# Side-chain edits at a nanobody interface with a YdhG-like protein

The target is a YdhG-like domain-containing protein from Micromonosporaceae. Its site is a helix end and the following loop, bordered by charged side chains.

Target sequence: MADLHAHRPADVDRFLAELNHPFKAEVVALRAIITGVDVRITEQIKWKAPSFSRGAYIATFNLRDRKRVHLVFHNPHLATIDSPLLEGAWPDRRMAYFADLTDVEAKRAELERVVAEIIRRSEAA

Starting nanobody: QLQLVESGGGLVQAGGSMRLSCAASRNIYNRIMGWHRQAPGKQRELVAKIALYSTYYADSVKGRFTISRDNTKNTVYLQMNSLKVEDTAVYYCAAHPGTSGPDYWGQGTQVTVSS

Structure prediction before any mutation:
Amino acid sequence: MADLHAHRPADVDRFLAELNHPFKAEVVALRAIITGVDVRITEQIKWKAPSFSRGAYIATFNLRDRKRVHLVFHNPHLATIDSPLLEGAWPDRRMAYFADLTDVEAKRAELERVVAEIIRRSEAA
Amino acid sequence: QLQLVESGGGLVQAGGSMRLSCAASRNIYNRIMGWHRQAPGKQRELVAKIALYSTYYADSVKGRFTISRDNTKNTVYLQMNSLKVEDTAVYYCAAHPGTSGPDYWGQGTQVTVSS
């Protein structure tokens, strides 16, 4: 099997090509935004969804949610990051929601900042 | 469709400097952009990549080449210093869909380093 944080972009490509989800276009857009933040981000399929890491998990889609675009951030540093994008109060998880492509673009800069901050904090620790 | 057009190539003496530009026809903000090169008789090789918050350089060019981007102009640059004859190649700008291989290529610009 593989490294816990393996880099399997072909698997993600194939998964997305076959994906039947109301918000497929938004998932594709968010994948591009997240992976464009840092050349070292790895991606694979975990929990039946695209999952992103840089030595530790960053975020994974919840594709069982079919009413909105549901991105689950899961990383030990999340409690220390303040962002209007992040909802919830768990120690190591936060939810981010997007309504449509317009909302993805409106929240893009904040998403990029959160992803970069997770990586920066992980590297400082 | 994304079109990439390289410019700035030409003839330069060893030890010299040259700056390549890659103009994109559409917004490249959220793309990883790269420079590749292909010397005669060799396979195309990755030279440098730039993401929003990080860069990568091939070992053969580290410390001599710098990739940068100006998102307001949809342009990527490759500053090449301390050029060597081995740097002679056609240089291609490429757009990457994240971590997958490039999905768009420029036509290339020739760089020739003379001794």

All structures and binding changes described here are computational predictions, not observations. Numbering is sequential along each chain and follows no antibody scheme.

Initially, the binder's CDR2 lies along target residues Gly36 to Val39, CDR1 reaches target Arg108 and Glu112, and CDR3 meets target His7 and Glu43. Each trial modifies the working design, the best so far, and its edits carry forward only if it ranks higher.

## Trial 1

K49D/Y53L/T99Y ranks lower than the starting design. The edits reverse a charge near target Val39, remove a ring resting against target Val37, Glu112 and Ala116, and replace the threonine that hydrogen-bonds to target His7 and Glu43. The variant cannot be placed reliably, so its contacts are unknown.

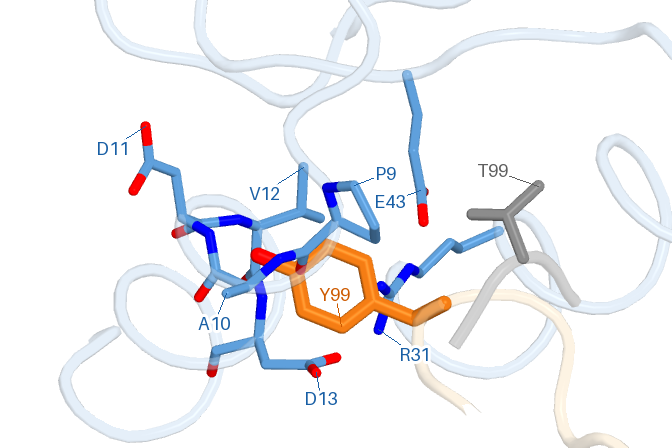
T99Y is overlaid on the earlier pose near target Pro9, Asp13 and Glu43, with the old side chain gray, the new one orange and target residues blue. The close-ups each come from a single predicted structure, whose polar contacts are dashed; the description keeps to bonds found in a majority of the models.

## Trial 2

L52Y/T99K/S100G is predicted to be harmful. Binder Leu52 sits against target Val37 and Glu112, where tyrosine may be too bulky, and a long lysine may not reproduce the hydrogen bonds of binder Thr99. No dependable complex emerges to test either idea.

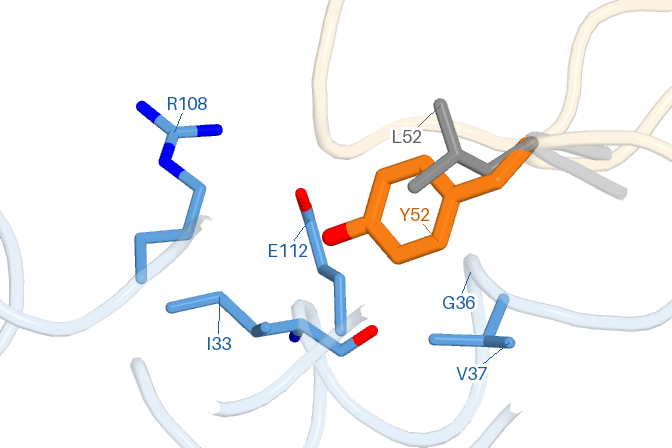
L52Y is overlaid on the earlier pose beside target Val37 and Glu112.

## Trial 3

I32L/Y56E/P97N ranks far higher and becomes the working design. Binder Asn97 forms a backbone hydrogen bond with target Ala32, plausibly because replacing proline frees the backbone and supplies an amide hydrogen. Binder Glu56 settles against target Val39, which binder Leu32 only grazes.

Binder Asn30 also takes over from Tyr29 at target Glu112, and binder Thr99 gains a backbone hydrogen bond to target Glu43. No single edit can be credited with this rearrangement.

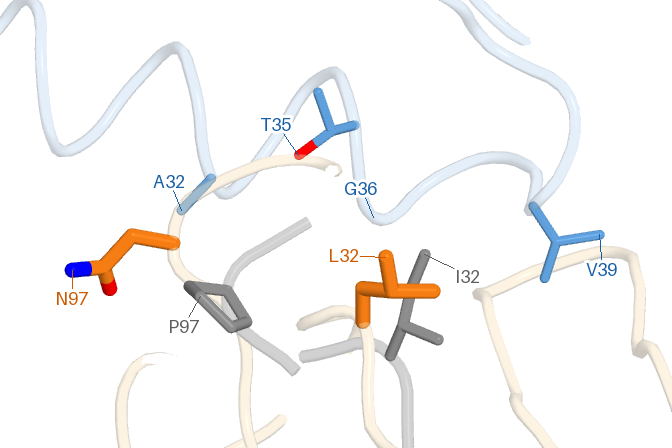
I32L/P97N is shown with target Ala32, Thr35, Gly36 and Val39.

## Trial 4

With L52R/T99V, the design ranks lower. Binder Arg52 gains a salt bridge to target Glu112 but loses the backbone hydrogen bond with target Val37. Binder Val99 keeps threonine's shape but lacks its hydroxyl for bonding to target Glu43. These losses may outweigh the new charge pair.

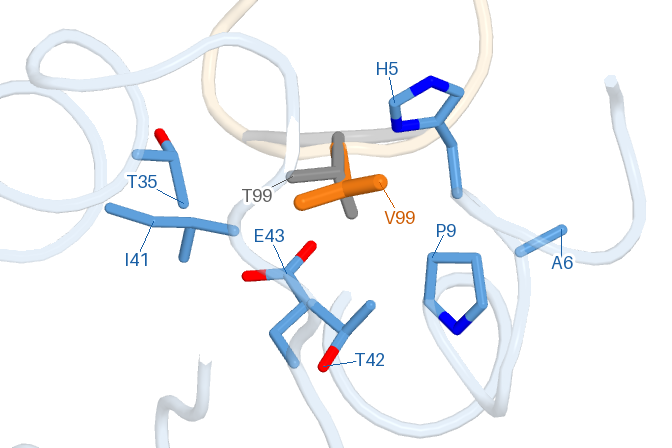
T99V is shown with target Pro9, Thr35 and Glu43.

## Trial 5

N30H/T99V is predicted to be very harmful. It replaces the binder side chains that hydrogen-bond to target Glu112 and Glu43. Disturbing both flanks of the site together may explain why no reliable binding position is found.

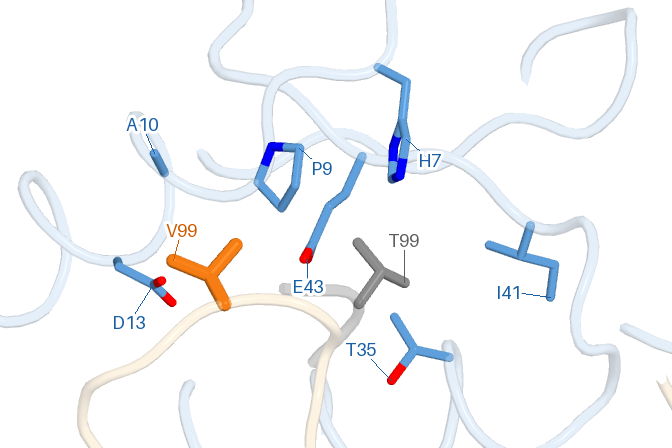
T99V is overlaid on the earlier pose near target His7, Thr35 and Glu43.

## Trial 6

N30H/L52R ranks far lower. Binder His30 rests against target Arg108 and gives up asparagine's hydrogen bond to target Glu112. Binder Arg52 again pairs with that glutamate, while backbone bonds to target Val37 and Ala32 disappear. Both His30 variants fare worse than L52R/T99V, suggesting that the ring fits poorly, although it is never tested alone.

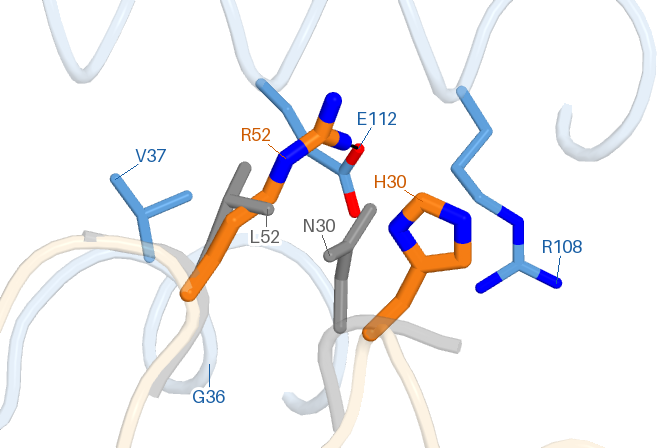
N30H/L52R appears with target Gly36, Val37, Arg108 and Glu112.

## Trial 7

A51Y/E56G/S100M ranks far lower, with no trustworthy placement. Binder Ala51 lies against target Asp38 and Val39, probably leaving little room for tyrosine. The other edits remove a side chain touching target Val39 and a hydroxyl bonded to target Asp13.

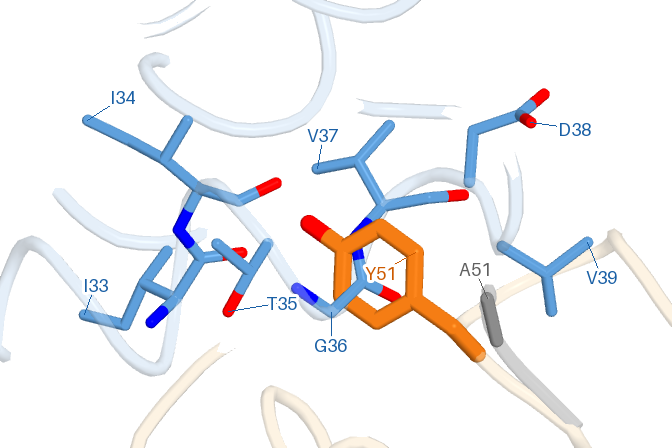
A51Y is overlaid on the earlier pose beside target Asp38 and Val39.

## Trial 8

The pair L32F/A51V is predicted to be very harmful. Both edits enlarge binder side chains near target Val39. Crowding could keep the CDR2 backbone away from the target loop, but the geometry is too uncertain to confirm this.

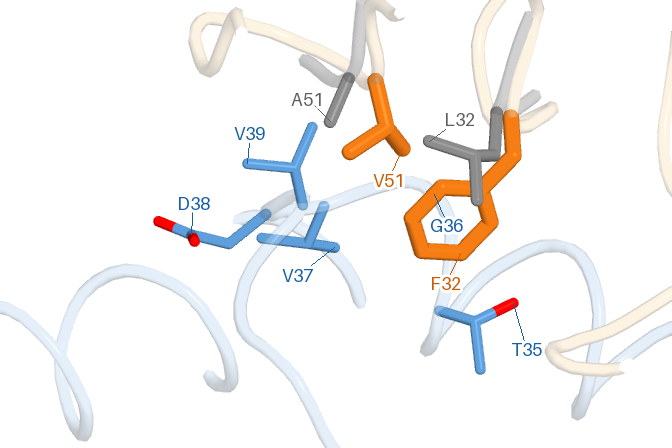
L32F/A51V is overlaid on the earlier pose along target Thr35 to Val39.

## Trial 9

R31L/T99S ranks lower. Binder Leu31 makes no lasting contact, and binder Ser99 leaves target His7, Thr35 and Glu43 to brush target Asp13 and Arg31. The backbone bond to target Ala32 also goes. Serine retains a hydroxyl, so threonine's methyl group may help seat this residue, though the accompanying edit clouds that inference.

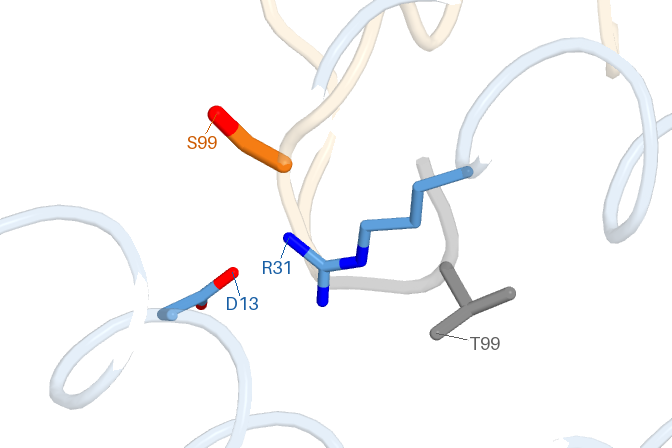
T99S appears near target Asp13 and Arg31, with the old binder overlaid on the new pose.

## Trial 10

After R31L/L32F/L52V, the design ranks far lower and has no well-defined position on the target. Binder Val52 may be too short to span target Val37 and Glu112 as leucine does, while binder Phe32 may crowd the target loop.

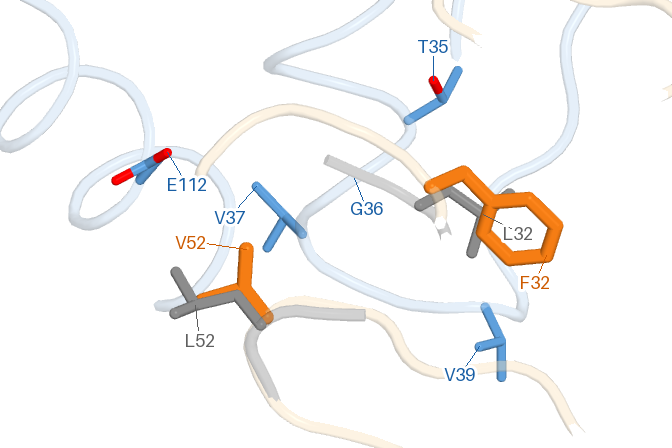
L32F/L52V is overlaid on the earlier pose near target Val37, Val39 and Glu112.

## Trial 11

N30S/I50V/L52Y is predicted to be very harmful. The edits shorten the binder's hydrogen-bond partner for target Glu112, trim a residue near target Val39 and introduce a ring beside target Val37. As in the earlier Tyr52 variant, placement is unreliable, which fits crowding without establishing it.

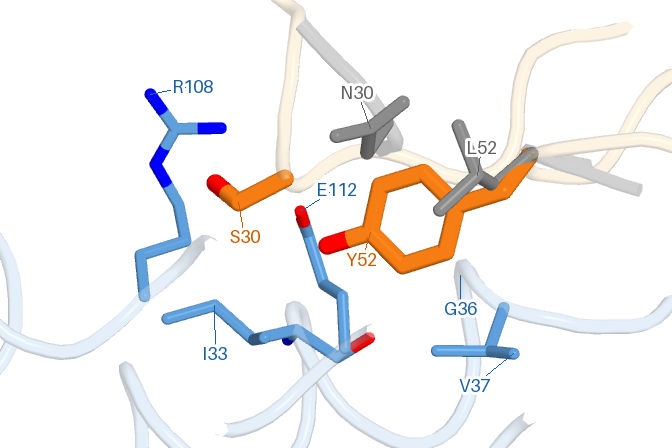
N30S/L52Y is overlaid on the earlier pose near target Val37, Arg108 and Glu112.

## Trial 12

G98S/S100G ranks far lower. Binder Ser98 gains hydrogen bonds to target Arg31 and Glu43, but binder Gly100 loses the bond to target Asp13, and binder Asn97 loses its backbone bond with target Ala32. Glycine at binder position 98 may permit a loop shape worth more than the added bonds.

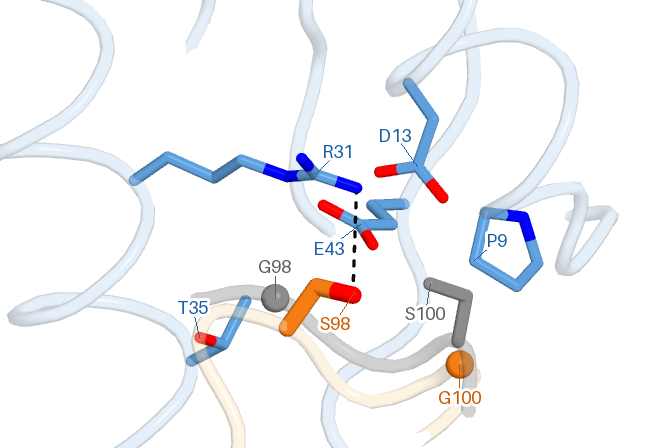
G98S/S100G is shown with target Pro9, Asp13, Arg31 and Glu43.

## Trial 13

N30S/S100G is predicted to be helpful, and both edits join the working design. Binder Ser30 hydrogen-bonds to target Arg108 as well as Glu112 and nestles against target Ile33, suggesting that a small hydroxyl suits the space between these opposite charges.

Binder Gly100 gives up the bond to target Asp13, which now has the like-charged binder Asp103 nearby, while binder Thr99 gains a hydrogen bond to target His7. Each edit also occurs in an earlier, lower-ranked variant, so its companions appear to matter.

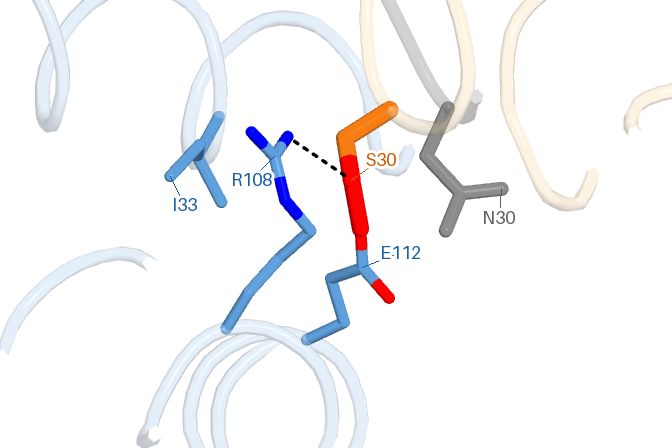
N30S is shown with target Ile33, Arg108 and Glu112.

## Trial 14

S30L/R31L/A51N ranks far lower than the new working design and yields no credible complex. The side chain of binder Leu30 cannot hydrogen-bond to target Arg108 or Glu112, and binder Asn51 may overfill the space beside target Asp38 and Val39.

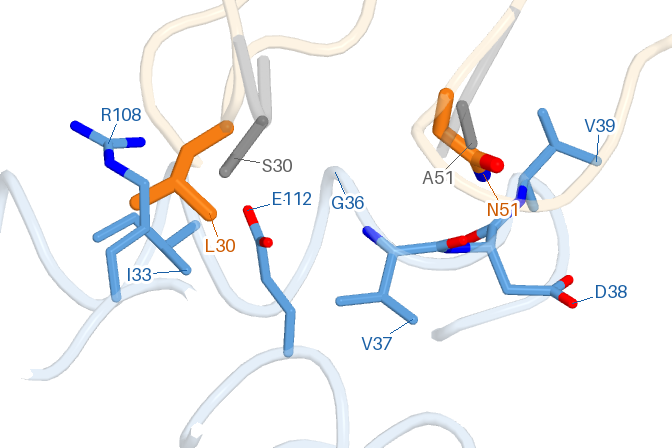
S30L/A51N is overlaid on the earlier pose near target Asp38, Val39, Arg108 and Glu112.

## Trial 15

S30N/L52R/N97T is predicted to be harmful. The restored binder Asn30 only skims target Gly36 and Glu112, while binder Arg52 again trades the backbone bond with target Val37 for a salt bridge to target Glu112. The two may compete for that glutamate. Binder Thr97 keeps the faint contacts that asparagine has by this stage.

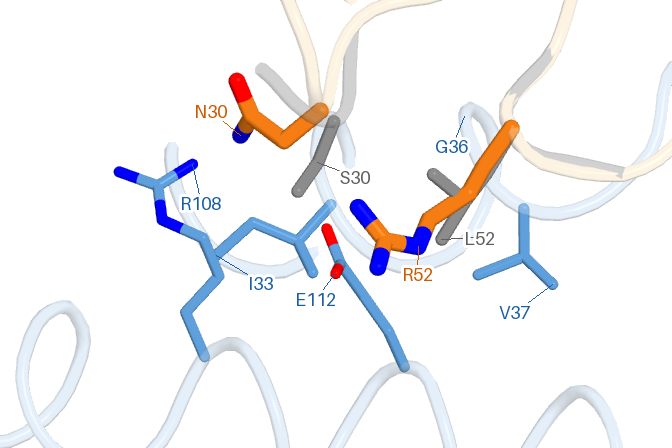
S30N/L52R appears with target Val37, Arg108 and Glu112.

## Trial 16

With L32E/Y53F, the design ranks far lower and its placement is uncertain. Binder Glu32 would put a charge against nonpolar target Val39 and near acidic target Asp38, a likely penalty. Binder Phe53 keeps the ring that meets target Val37 and Ala116, but a cost from its missing hydroxyl cannot be excluded.

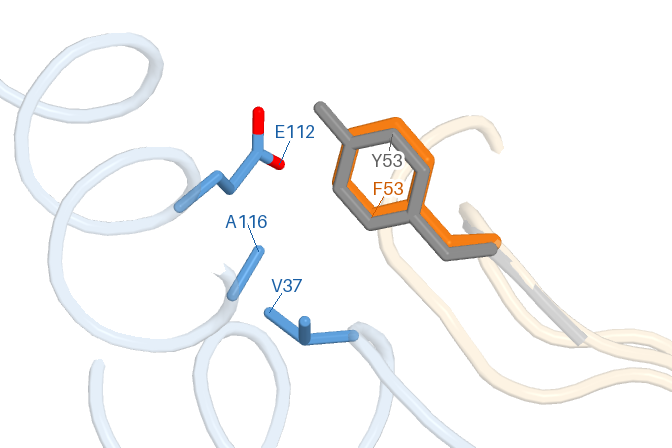
Y53F is shown with target Val37, Glu112 and Ala116.

## Trial 17

N27W/T55Y/T99Y ranks far lower. Binder Trp27 leans on target Arg108, and binder Tyr55 stays peripheral. Binder Tyr99 spreads across more surface and hydrogen-bonds to the target backbone at Thr35, Asp38 and Ile41, but loses the side-chain bond to target Glu43 and the bond to target His7. The contacts do not readily explain so large a drop.

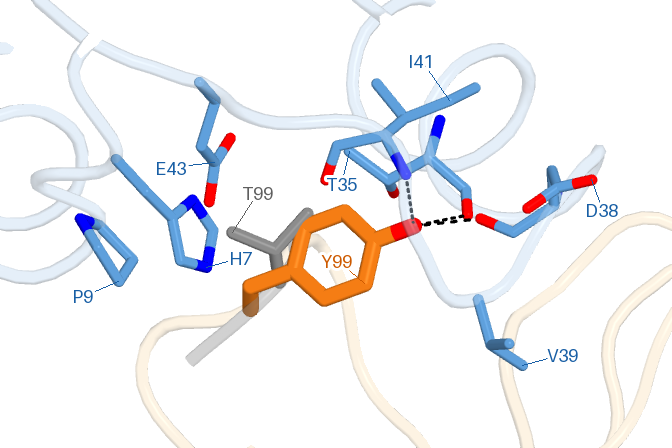
T99Y appears with target His7, Thr35, Asp38, Ile41 and Glu43.

## Trial 18

N27A/L32H is predicted to be very harmful. Binder His32 adds hydrogen bonds to the target backbone at Thr35 and Asp38, while binder Ala27 loses a glancing contact with target Arg108. Binder Ser30 no longer bonds to target Arg108 or Glu112, suggesting that CDR1 shifts at the expense of a more valuable attachment.

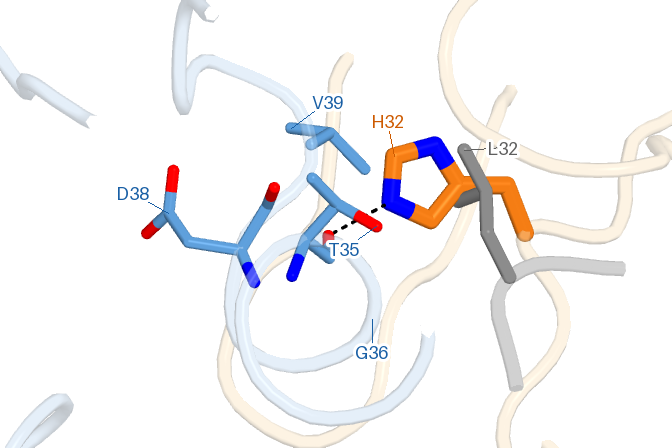
L32H is shown with target Thr35, Gly36, Asp38 and Val39.

## What the predictions favor

The best design comes from trial 13. It carries N30S/I32L/Y56E/P97N/S100G and ranks far higher than the start, with a confidently modelled interface.

Final nanobody: QLQLVESGGGLVQAGGSMRLSCAASRNIYSRLMGWHRQAPGKQRELVAKIALYSTEYADSVKGRFTISRDNTKNTVYLQMNSLKVEDTAVYYCAAHNGTGGPDYWGQGTQVTVSS

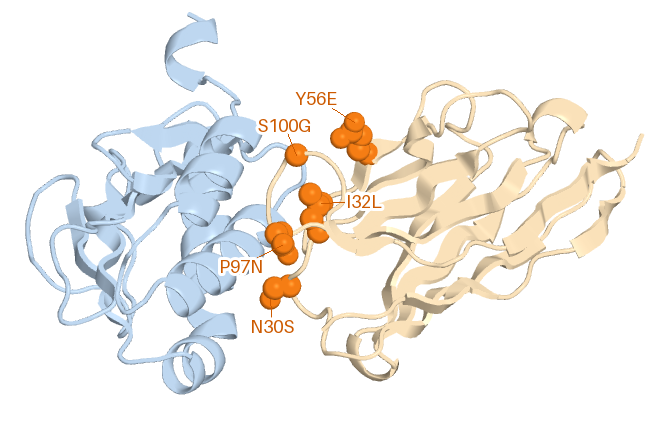
The final complex shows the target in pale blue and the binder in pale orange, with side chains that differ from the start as orange spheres.

The predictions favor a CDR2 whose backbone pairs with target Gly36 and Val37. On the binder, that means a small Ala51, an aliphatic Leu52 and an aromatic Tyr53, with Ser54 hydrogen-bonding to target Asp38 and a modest nonpolar Leu32 beside target Val39.

On the flanks, they favor compact hydroxyl side chains: binder Ser30 between target Arg108 and Glu112, and binder Thr99 at target His7 and Glu43, within a CDR3 containing Asn97, Gly98 and Gly100.

They disfavor variants with bulk at binder position 51, rings or charge at 32, or replacements for Leu52 or Thr99, even when new contacts form. Because every trial combines edits, these preferences for individual positions remain inferences.